# Reading mutations in a nanobody against PqqD

The target is coenzyme PQQ synthesis protein D (PqqD) from Actinomycetes, and the binder is a 124-residue nanobody.

Target sequence: MVTFAARVILTETEHGTVLLDERTGRYWITNDTATTVLRSFAEGGTVLDAASALCESNPGLDMNDAERDVTALLDQLRHGGLVLS

Starting nanobody: QVQLVESGGGLVQAGGSLTLSCVASGRSLSIPAMGWFRQAPGKEREFVAAIILDTGSTNYADSVKGRFTISRDDAKNTVYLQMNSLKPEETAVYYCAADLLFEVGGGNGGFYYWGQGTQVTVSS

Predicted complex (target, then binder):
């Protein structure tokens, strides 16, 4: 289970998702495909759940590639201090 | 998996120009930002330029402002670095880099994906 830190606000936009750390004012941008992953995590999804959601919305995407991409995004979230684990 | 392939490196005389290209492939997650870094022999890797692919917003290292221009193609899977008025001290391996999660205003911070690099040699 992926859990966003309480100070992090996710805002979906027409171009993707903005993640804001309310305490520091630091913010990150991403895009539409990453929004699918972030939405799944916010709803309590696992890496596999998010990868499945990506494949459903992107015909032709291989599940192994999707899982790798989701793991890479999760690693970047961890580096930014945006998730608890 | 994202693959970044640089091209356009080579030998050029001081005062000359080169255009580097970087093609991103191998994924359906679109990339919000790409950039260029360089590493001269015996030196740390340094930031050159970055672009936000959706908006076209750019950022440059002070040492290259006015001489280098980063741009993107319409499909947003290729970025270019136009390098003008090249100096011998700009001899380096130039690396393309990409992020999935781009910190706005984060400076030269860590990009997650890296290419293999392309050699640029500026002779006097």
């Amino acid at each position: 289970m992926v859990t966003f830190a309480a100070r992090v606000i996710l805002t979906e936009t027409e171009h993707g998702t903005v993640l804001l750390d309310e305490r520091t004012g630091r913010y990150w941008i991403t895009n539409d495909t990453a929004t699918t992953v972030l939405r799944s995590f916010a709803e309590g999804g696992t890496v596999l759940d998010a990868a499945s959601a990506l494949c459903e919305s992107n015909p032709g995407l291989d599940m192994n590639d999707a899982e790798r991409d989701v793991t890479a995004l999760l690693d970047q979230l961890r580096h930014g201090g945006l998730v608890l684990s | 998996q994202v693959q970044l392939v640089e091209s356009g490196g080579g030998l050029v005389q001081a005062g000359g120009s080169l255009t580097l290209s970087c093609v991103a492939s191998g994924r359906s997650l679109s990339i919000p930002a790409m950039g260029w870094f360089r590493q001269a022999p015996g030196k740390e890797r340094e930031f050159v330029a970055a672009i936000i692919l959706d908006t076209g917003s750019t950022n440059y290292a002070d040492s290259v402002k006015g001489r280098f221009t980063i741009s993107r193609d319409d499909a947003k899977n290729t970025v270019y670095l136009q390098m003008n008025s090249l100096k011998p001290e700009e001899t380096a391996v130039y690396y393309c880099a990409a992020d999935l999660l781009f910190e706005v205003g984060g400076g030269n911070g860590g990009f997650y994906y890296w290419g293999q690099g392309t050699q640029v040699t500026v002779s006097s």

Numbering runs sequentially along each chain, without an antibody scheme. All structures and binding outcomes here are computed predictions, with no experimental measurement behind them.

The nanobody's CDR3 lies along a target strand, with Phe102 and Val104 making backbone hydrogen bonds to target Ile29 and Tyr27, and Glu103 forming a salt bridge with target Arg26. Binder Leu100 and Leu101 rest against the helix running through target Ala72 to Leu77. CDR1 sits near target Asn31 and Thr33, while Ile52 of CDR2 touches target Ile29.

Each design mutates the reference, meaning the best design so far, initially the starting nanobody.

## Design 1

Problem: Does Ile52Arg/Tyr113Phe improve or worsen predicted binding?

Solution: It worsens it. Phe113 sits more closely against target Ala72 than tyrosine does, but Arg52 gives up isoleucine's contact with target Ile29, and hydrogen bonds to target Thr30 and Asn31 disappear elsewhere. Losing the nonpolar contact may matter, though neither mutation is tested alone.

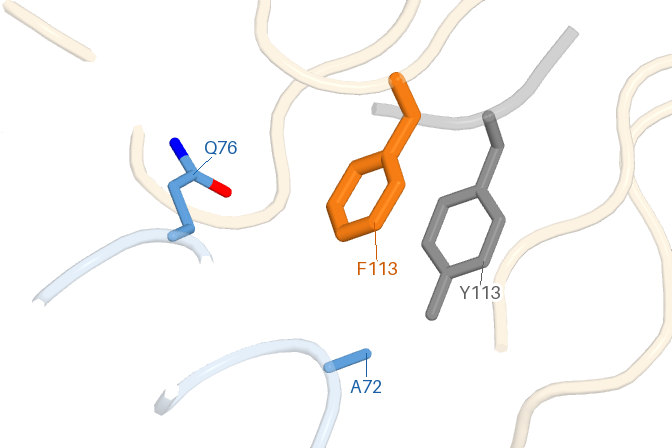
Tyr113Phe beside target Ala72 and Gln76, with the old side chain gray, the new one orange and target residues blue. The close-ups each come from a single predicted structure, whose polar contacts are dashed; the description keeps to bonds found in a majority of the models.

## Design 2

Problem: True or false: Ser30Gly changes predicted binding very little.

Solution: True. Glycine keeps this CDR1 position's backbone hydrogen bonds to target Asn31 and Thr33. Serine's side-chain bond to Asn31 is lost and appears dispensable. The reference stays.

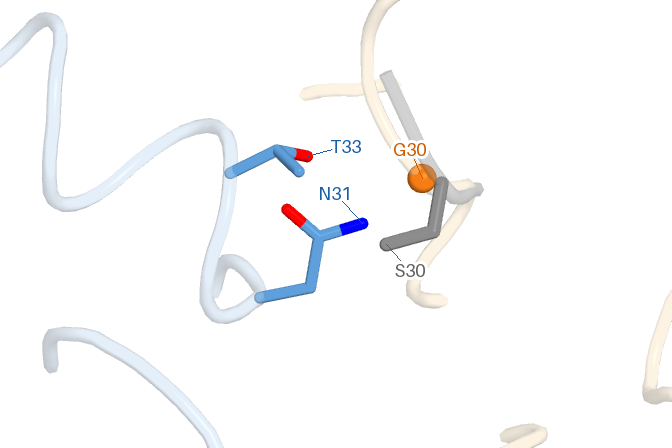
Ser30Gly with target Asn31 and Thr33.

## Design 3

Problem: Does Asp99Val weaken or strengthen the modelled association?

Solution: It strengthens it, and becomes the reference. In CDR3, aspartate hydrogen-bonds to target Gln76, whereas valine only grazes it. The contacts do not explain the gain, although removing a charge beside the interface may help.

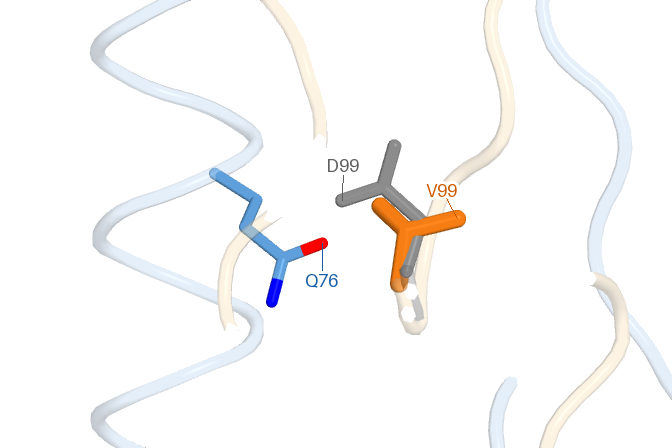
Asp99Val with target Gln76.

## Design 4

Problem: Is Leu100Asn/Tyr113Arg predicted to bind worse than the reference?

Solution: Yes, far worse, and the binder cannot be placed reliably. In the reference, Leu100 lies against target Ala72, Leu73 and Gln76, while Tyr113 skims the same helix. Polar replacements probably suit this partly hydrophobic surface poorly, but their effects cannot be separated.

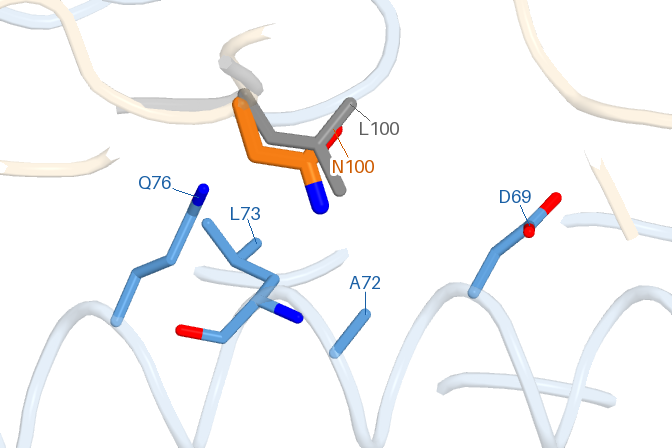
Leu100Asn with target Asp69, Ala72, Leu73 and Gln76.

## Design 5

Problem: Should Leu101Ile be considered a predicted gain of binding?

Solution: No, it is neutral, and the reference stays. Isoleucine keeps leucine's contacts with target Trp28, Gln76 and Leu77 and adds Thr30, while losing the backbone hydrogen bond to Gln76. Either aliphatic shape seems to fit.

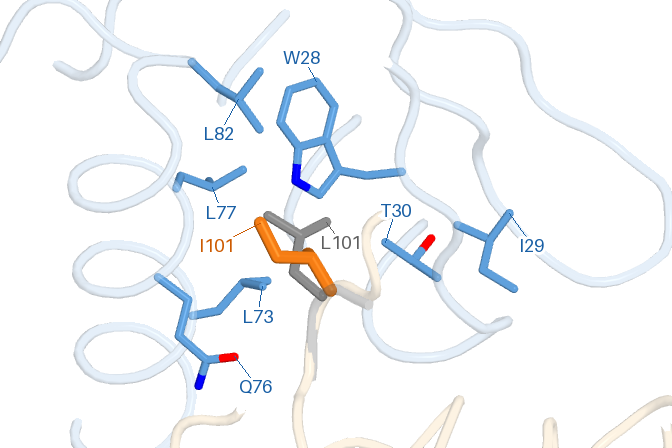
Leu101Ile among target Trp28, Thr30, Gln76, Leu77 and their neighbors.

## Design 6

Problem: Does Phe102Asp improve or worsen computed binding?

Solution: It worsens it greatly, leaving no dependable binding arrangement. Phe102 both pairs with the backbone of target Ile29 and covers its side chain. A small, charged aspartate could make the same backbone bond, so losing the hydrophobic cover is the likely problem.

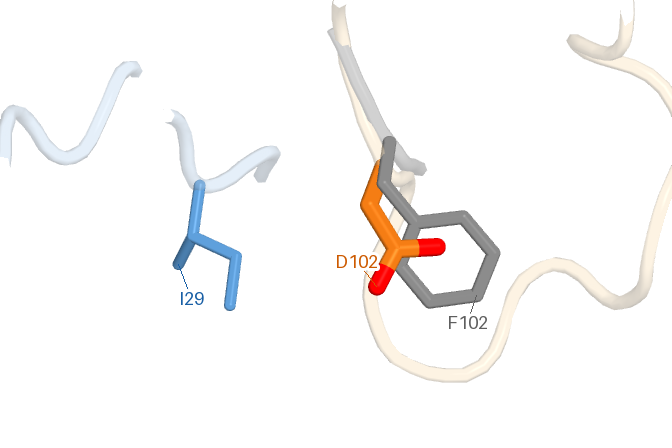
Phe102Asp with target Ile29.

## Design 7

Problem: True or false: Leu101His changes predicted binding very little.

Solution: False; it deteriorates sharply, and the binder's position becomes uncertain. The site between target Trp28 and Leu77 accepts leucine or isoleucine, but apparently not a flat, polar ring whose nitrogens need hydrogen-bond partners.

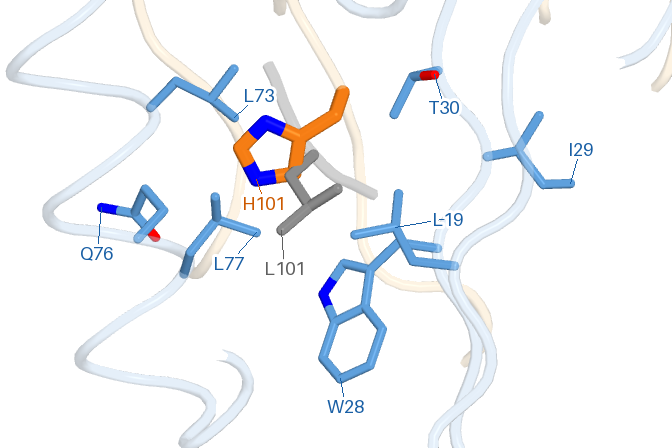
Leu101His among target Trp28, Leu73, Gln76, Leu77 and nearby residues.

## Design 8

Problem: Does Pro32Ile weaken or strengthen the modelled association?

Solution: It strengthens it, and is carried forward. Isoleucine retains proline's contacts with target Thr30 and Asn31 and also reaches target Ile29. Binder Leu29 and Ile31 gain backbone hydrogen bonds to Asn31, while Leu29 leaves target Leu54 and Asp69. Removing the rigid proline plausibly lets CDR1 settle differently.

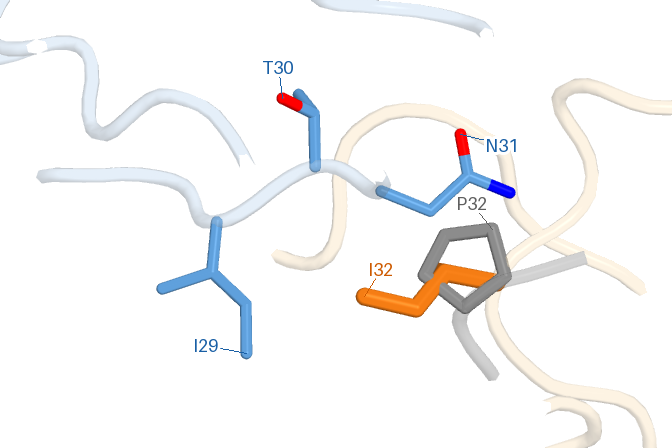
Pro32Ile with target Ile29, Thr30 and Asn31.

## Design 9

Problem: Is Ser30Leu/Asp54Asn/Leu101Ile/Tyr112Glu predicted to bind worse than the reference?

Solution: No, it binds better in the model, and all four mutations are kept. Where Ser30 by now makes only glancing contact, leucine nestles against target Thr33, Ala34, Asp69 and Leu73. Asn54 in CDR2 gains a hydrogen bond to the backbone of target His15. Ile101 trades target Leu82 for Thr30, and Glu112 hydrogen-bonds to target His79 in place of tyrosine's bond to Asp75. The extra hydrophobic contact is a plausible contributor, but no single mutation can be credited.

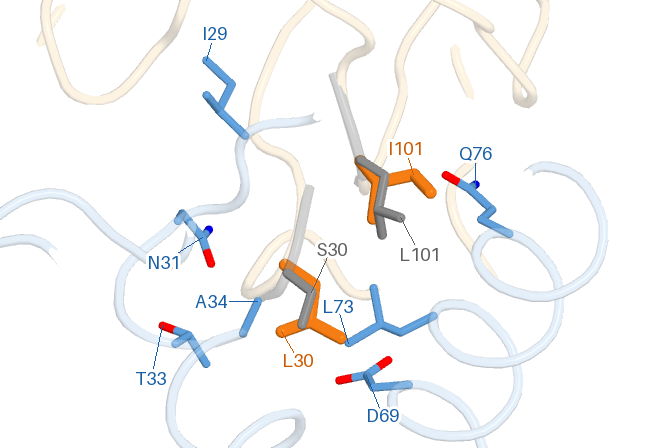
Leu101Ile and Ser30Leu with target residues including Thr33, Ala34, Asp69, Leu73 and Gln76.

## Design 10

Problem: Should Ile31His/Leu100Gln be considered a predicted gain of binding?

Solution: No, it is a large loss. His31 keeps the backbone bond to target Asn31. Gln100 keeps leucine's contacts and adds hydrogen bonds to target Asp69, Leu73 and Gln76. These may not repay the cost of taking a polar group out of water, which would fit design 4, although His31 could also be responsible.

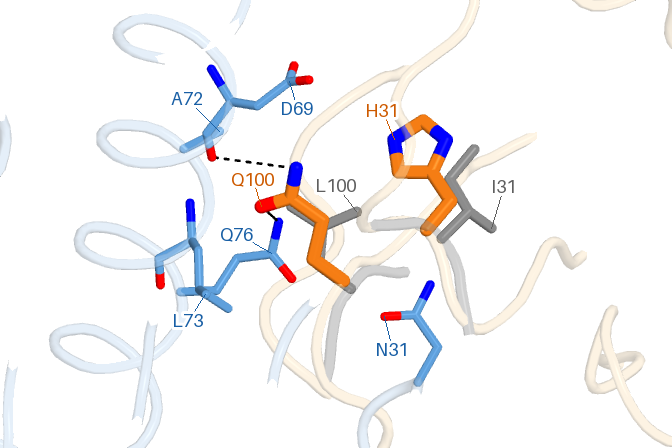
Leu100Gln and Ile31His with target Asn31, Asp69, Ala72, Leu73 and Gln76.

## Design 11

Problem: Does Leu29Lys improve or worsen predicted binding?

Solution: Neither; it looks neutral and is not kept. Lysine preserves the backbone bond to target Asn31 and the contact with Thr33, and also reaches Asn58. Its charged tip can probably stay in water.

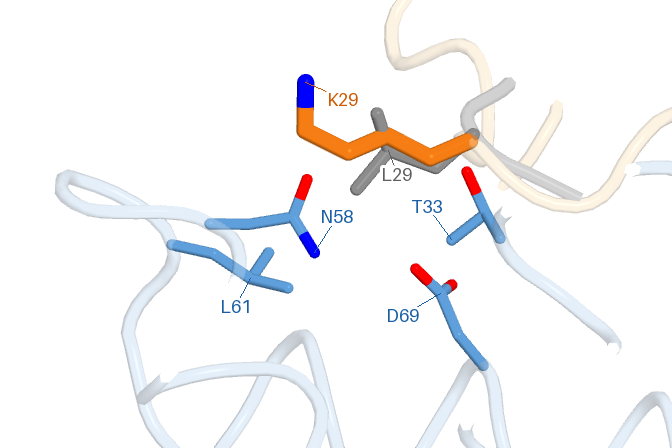
Leu29Lys with target Thr33, Asn58, Leu61 and Asp69.

## Design 12

Problem: True or false: Leu29Ser changes predicted binding very little.

Solution: True, so the reference stays. Serine loses the contact with target Thr33 but keeps the backbone bond to Asn31. Together with the lysine result, this suggests that the position now works mainly through its backbone.

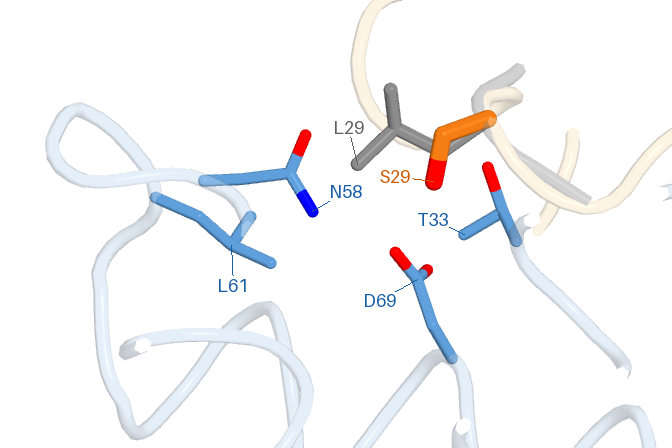
Leu29Ser with target Thr33, Asn58, Leu61 and Asp69.

## Design 13

Problem: Does Phe102Trp weaken or strengthen the modelled association?

Solution: It weakens it. Tryptophan keeps both backbone pairing and side-chain contact with target Ile29, but binder Ile52 loses its hold on that residue, and binder Glu112 no longer rests against target His79. The larger ring may crowd its neighbors, suggesting that size matters alongside hydrophobicity.

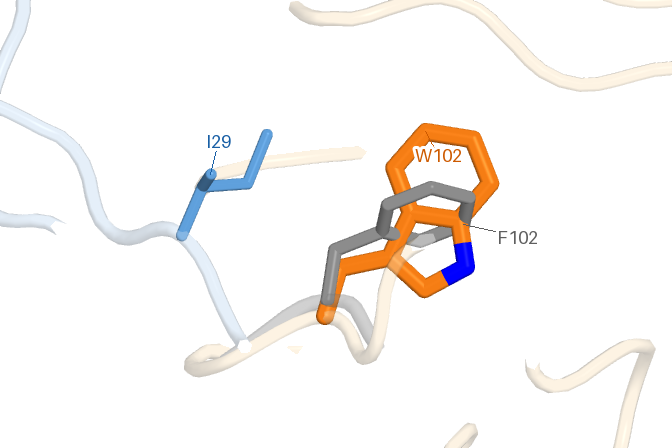
Phe102Trp with target Ile29.

## Design 14

Problem: Is Leu30Lys/Asn54Lys/Ile101Met/Phe102Asn predicted to bind worse than the reference?

Solution: Yes, much worse, with no trustworthy placement on the target. The mutations replace the side chains meeting target Leu73, His15, Trp28 and Ile29, respectively. A small polar residue at 102 recalls design 6, and lysine at 30 brings charge to a largely nonpolar patch, but the blame cannot be assigned.

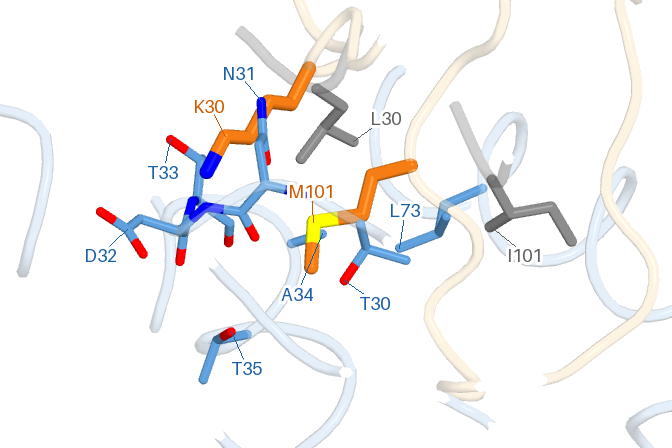
Ile101Met and Leu30Lys laid onto the reference's pose, near target Thr30, Thr33, Ala34 and Leu73.

## Design 15

Problem: Should Leu30Phe be considered a predicted gain of binding?

Solution: No, it is neutral, and leucine stays. Phenylalanine keeps leucine's contacts and extends to target Val37 and Leu54. There seems to be room for the ring, but touching more residues brings no clear benefit.

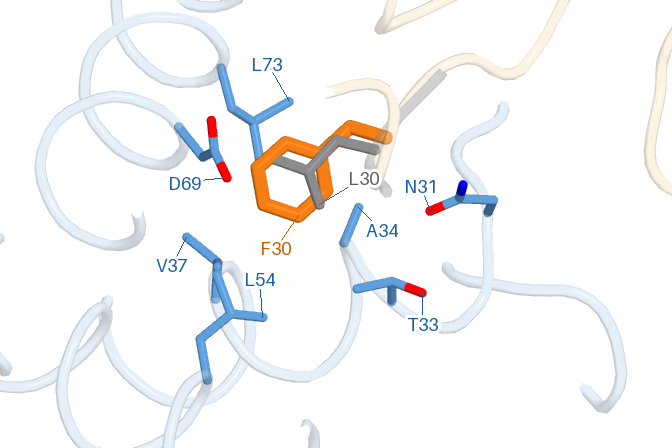
Leu30Phe with target Thr33, Ala34, Val37, Leu54, Leu73 and their neighbors.

## Design 16

Problem: Does Asn108Gly/Gly109Ala improve or worsen computed binding?

Solution: It improves it, and becomes the reference. Neither CDR3 position makes lasting contact with the target, before or after. Binder Arg27 gains a distant salt bridge to target Asp65, but local contacts offer no explanation; a change in the loop's preferred shape is one possibility.

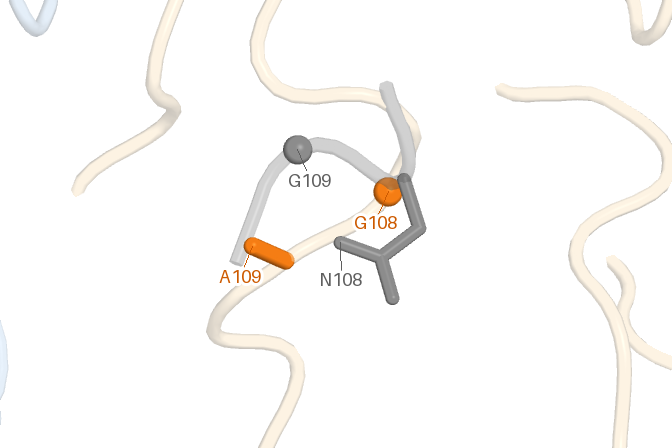
Asn108Gly/Gly109Ala, with no target residue close enough to draw.

## Design 17

Problem: True or false: Arg27Trp/Ile31Leu changes predicted binding very little.

Solution: False; it improves, and both mutations are kept. Trp27 gives up arginine's salt bridges to target Asp65 and Asp69 and finds no stable partner, while Leu31 keeps the backbone bond to target Asn31. Binder Ser28 gains a hydrogen bond to Asp69, and binder Leu29 shifts from target Leu61 toward Thr33 and Asn58. CDR1 may sit better overall, though the contacts do not clearly account for the gain.

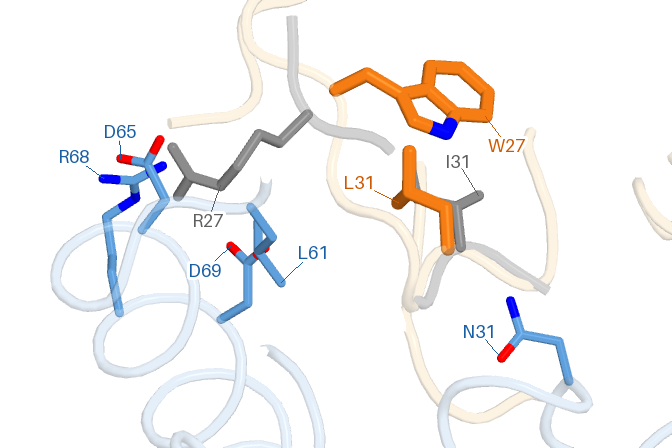
Arg27Trp/Ile31Leu with target Asn31, Leu61, Asp65, Arg68 and Asp69.

## The resulting nanobody

Design 17 is the best overall. It is predicted to bind far better than the starting nanobody, with a confidently modelled interface.

Final sequence: QVQLVESGGGLVQAGGSLTLSCVASGWSLLLIAMGWFRQAPGKEREFVAAIILNTGSTNYADSVKGRFTISRDDAKNTVYLQMNSLKPEETAVYYCAAVLIFEVGGGGAGFEYWGQGTQVTVSS

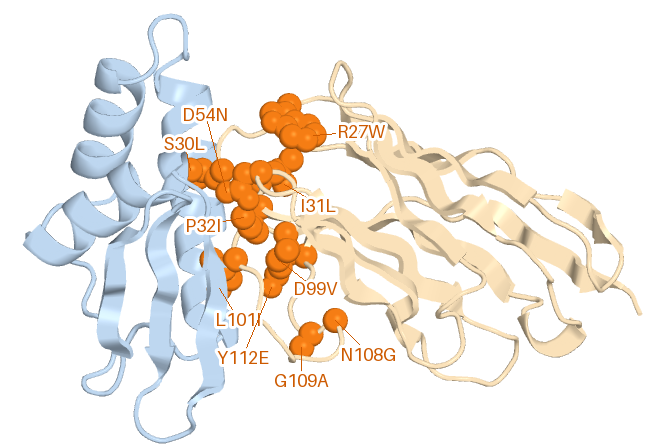
The final complex, with the target pale blue, the binder pale orange and side chains that differ from the start as orange spheres.

## What this target wants

The predictions favor a CDR3 that pairs with the target's strand and covers the neighboring hydrophobic surface. That means phenylalanine at binder position 102 over target Ile29, leucine or isoleucine at 101 between target Trp28 and Leu77, and probably leucine at 100 against the target helix. Valine is preferred to aspartate at 99. Binder Glu103 and Val104 retain their salt bridge and strand pairing, though neither is varied.

In CDR1, the predictions favor isoleucine over proline at 32 and backbone hydrogen bonds to target Asn31. Position 30 accepts leucine or phenylalanine, and 29 tolerates very different side chains. Binder Ile52, Asn54 and Glu112 supply further contacts whose individual value is untested.

The changes to avoid, by these predictions, are histidine at 101, aspartate or tryptophan at 102 and, less certainly, polar residues at 100. Extra hydrogen bonds or salt bridges do not by themselves signal better predicted binding; a well-fitting nonpolar core is the safer guide.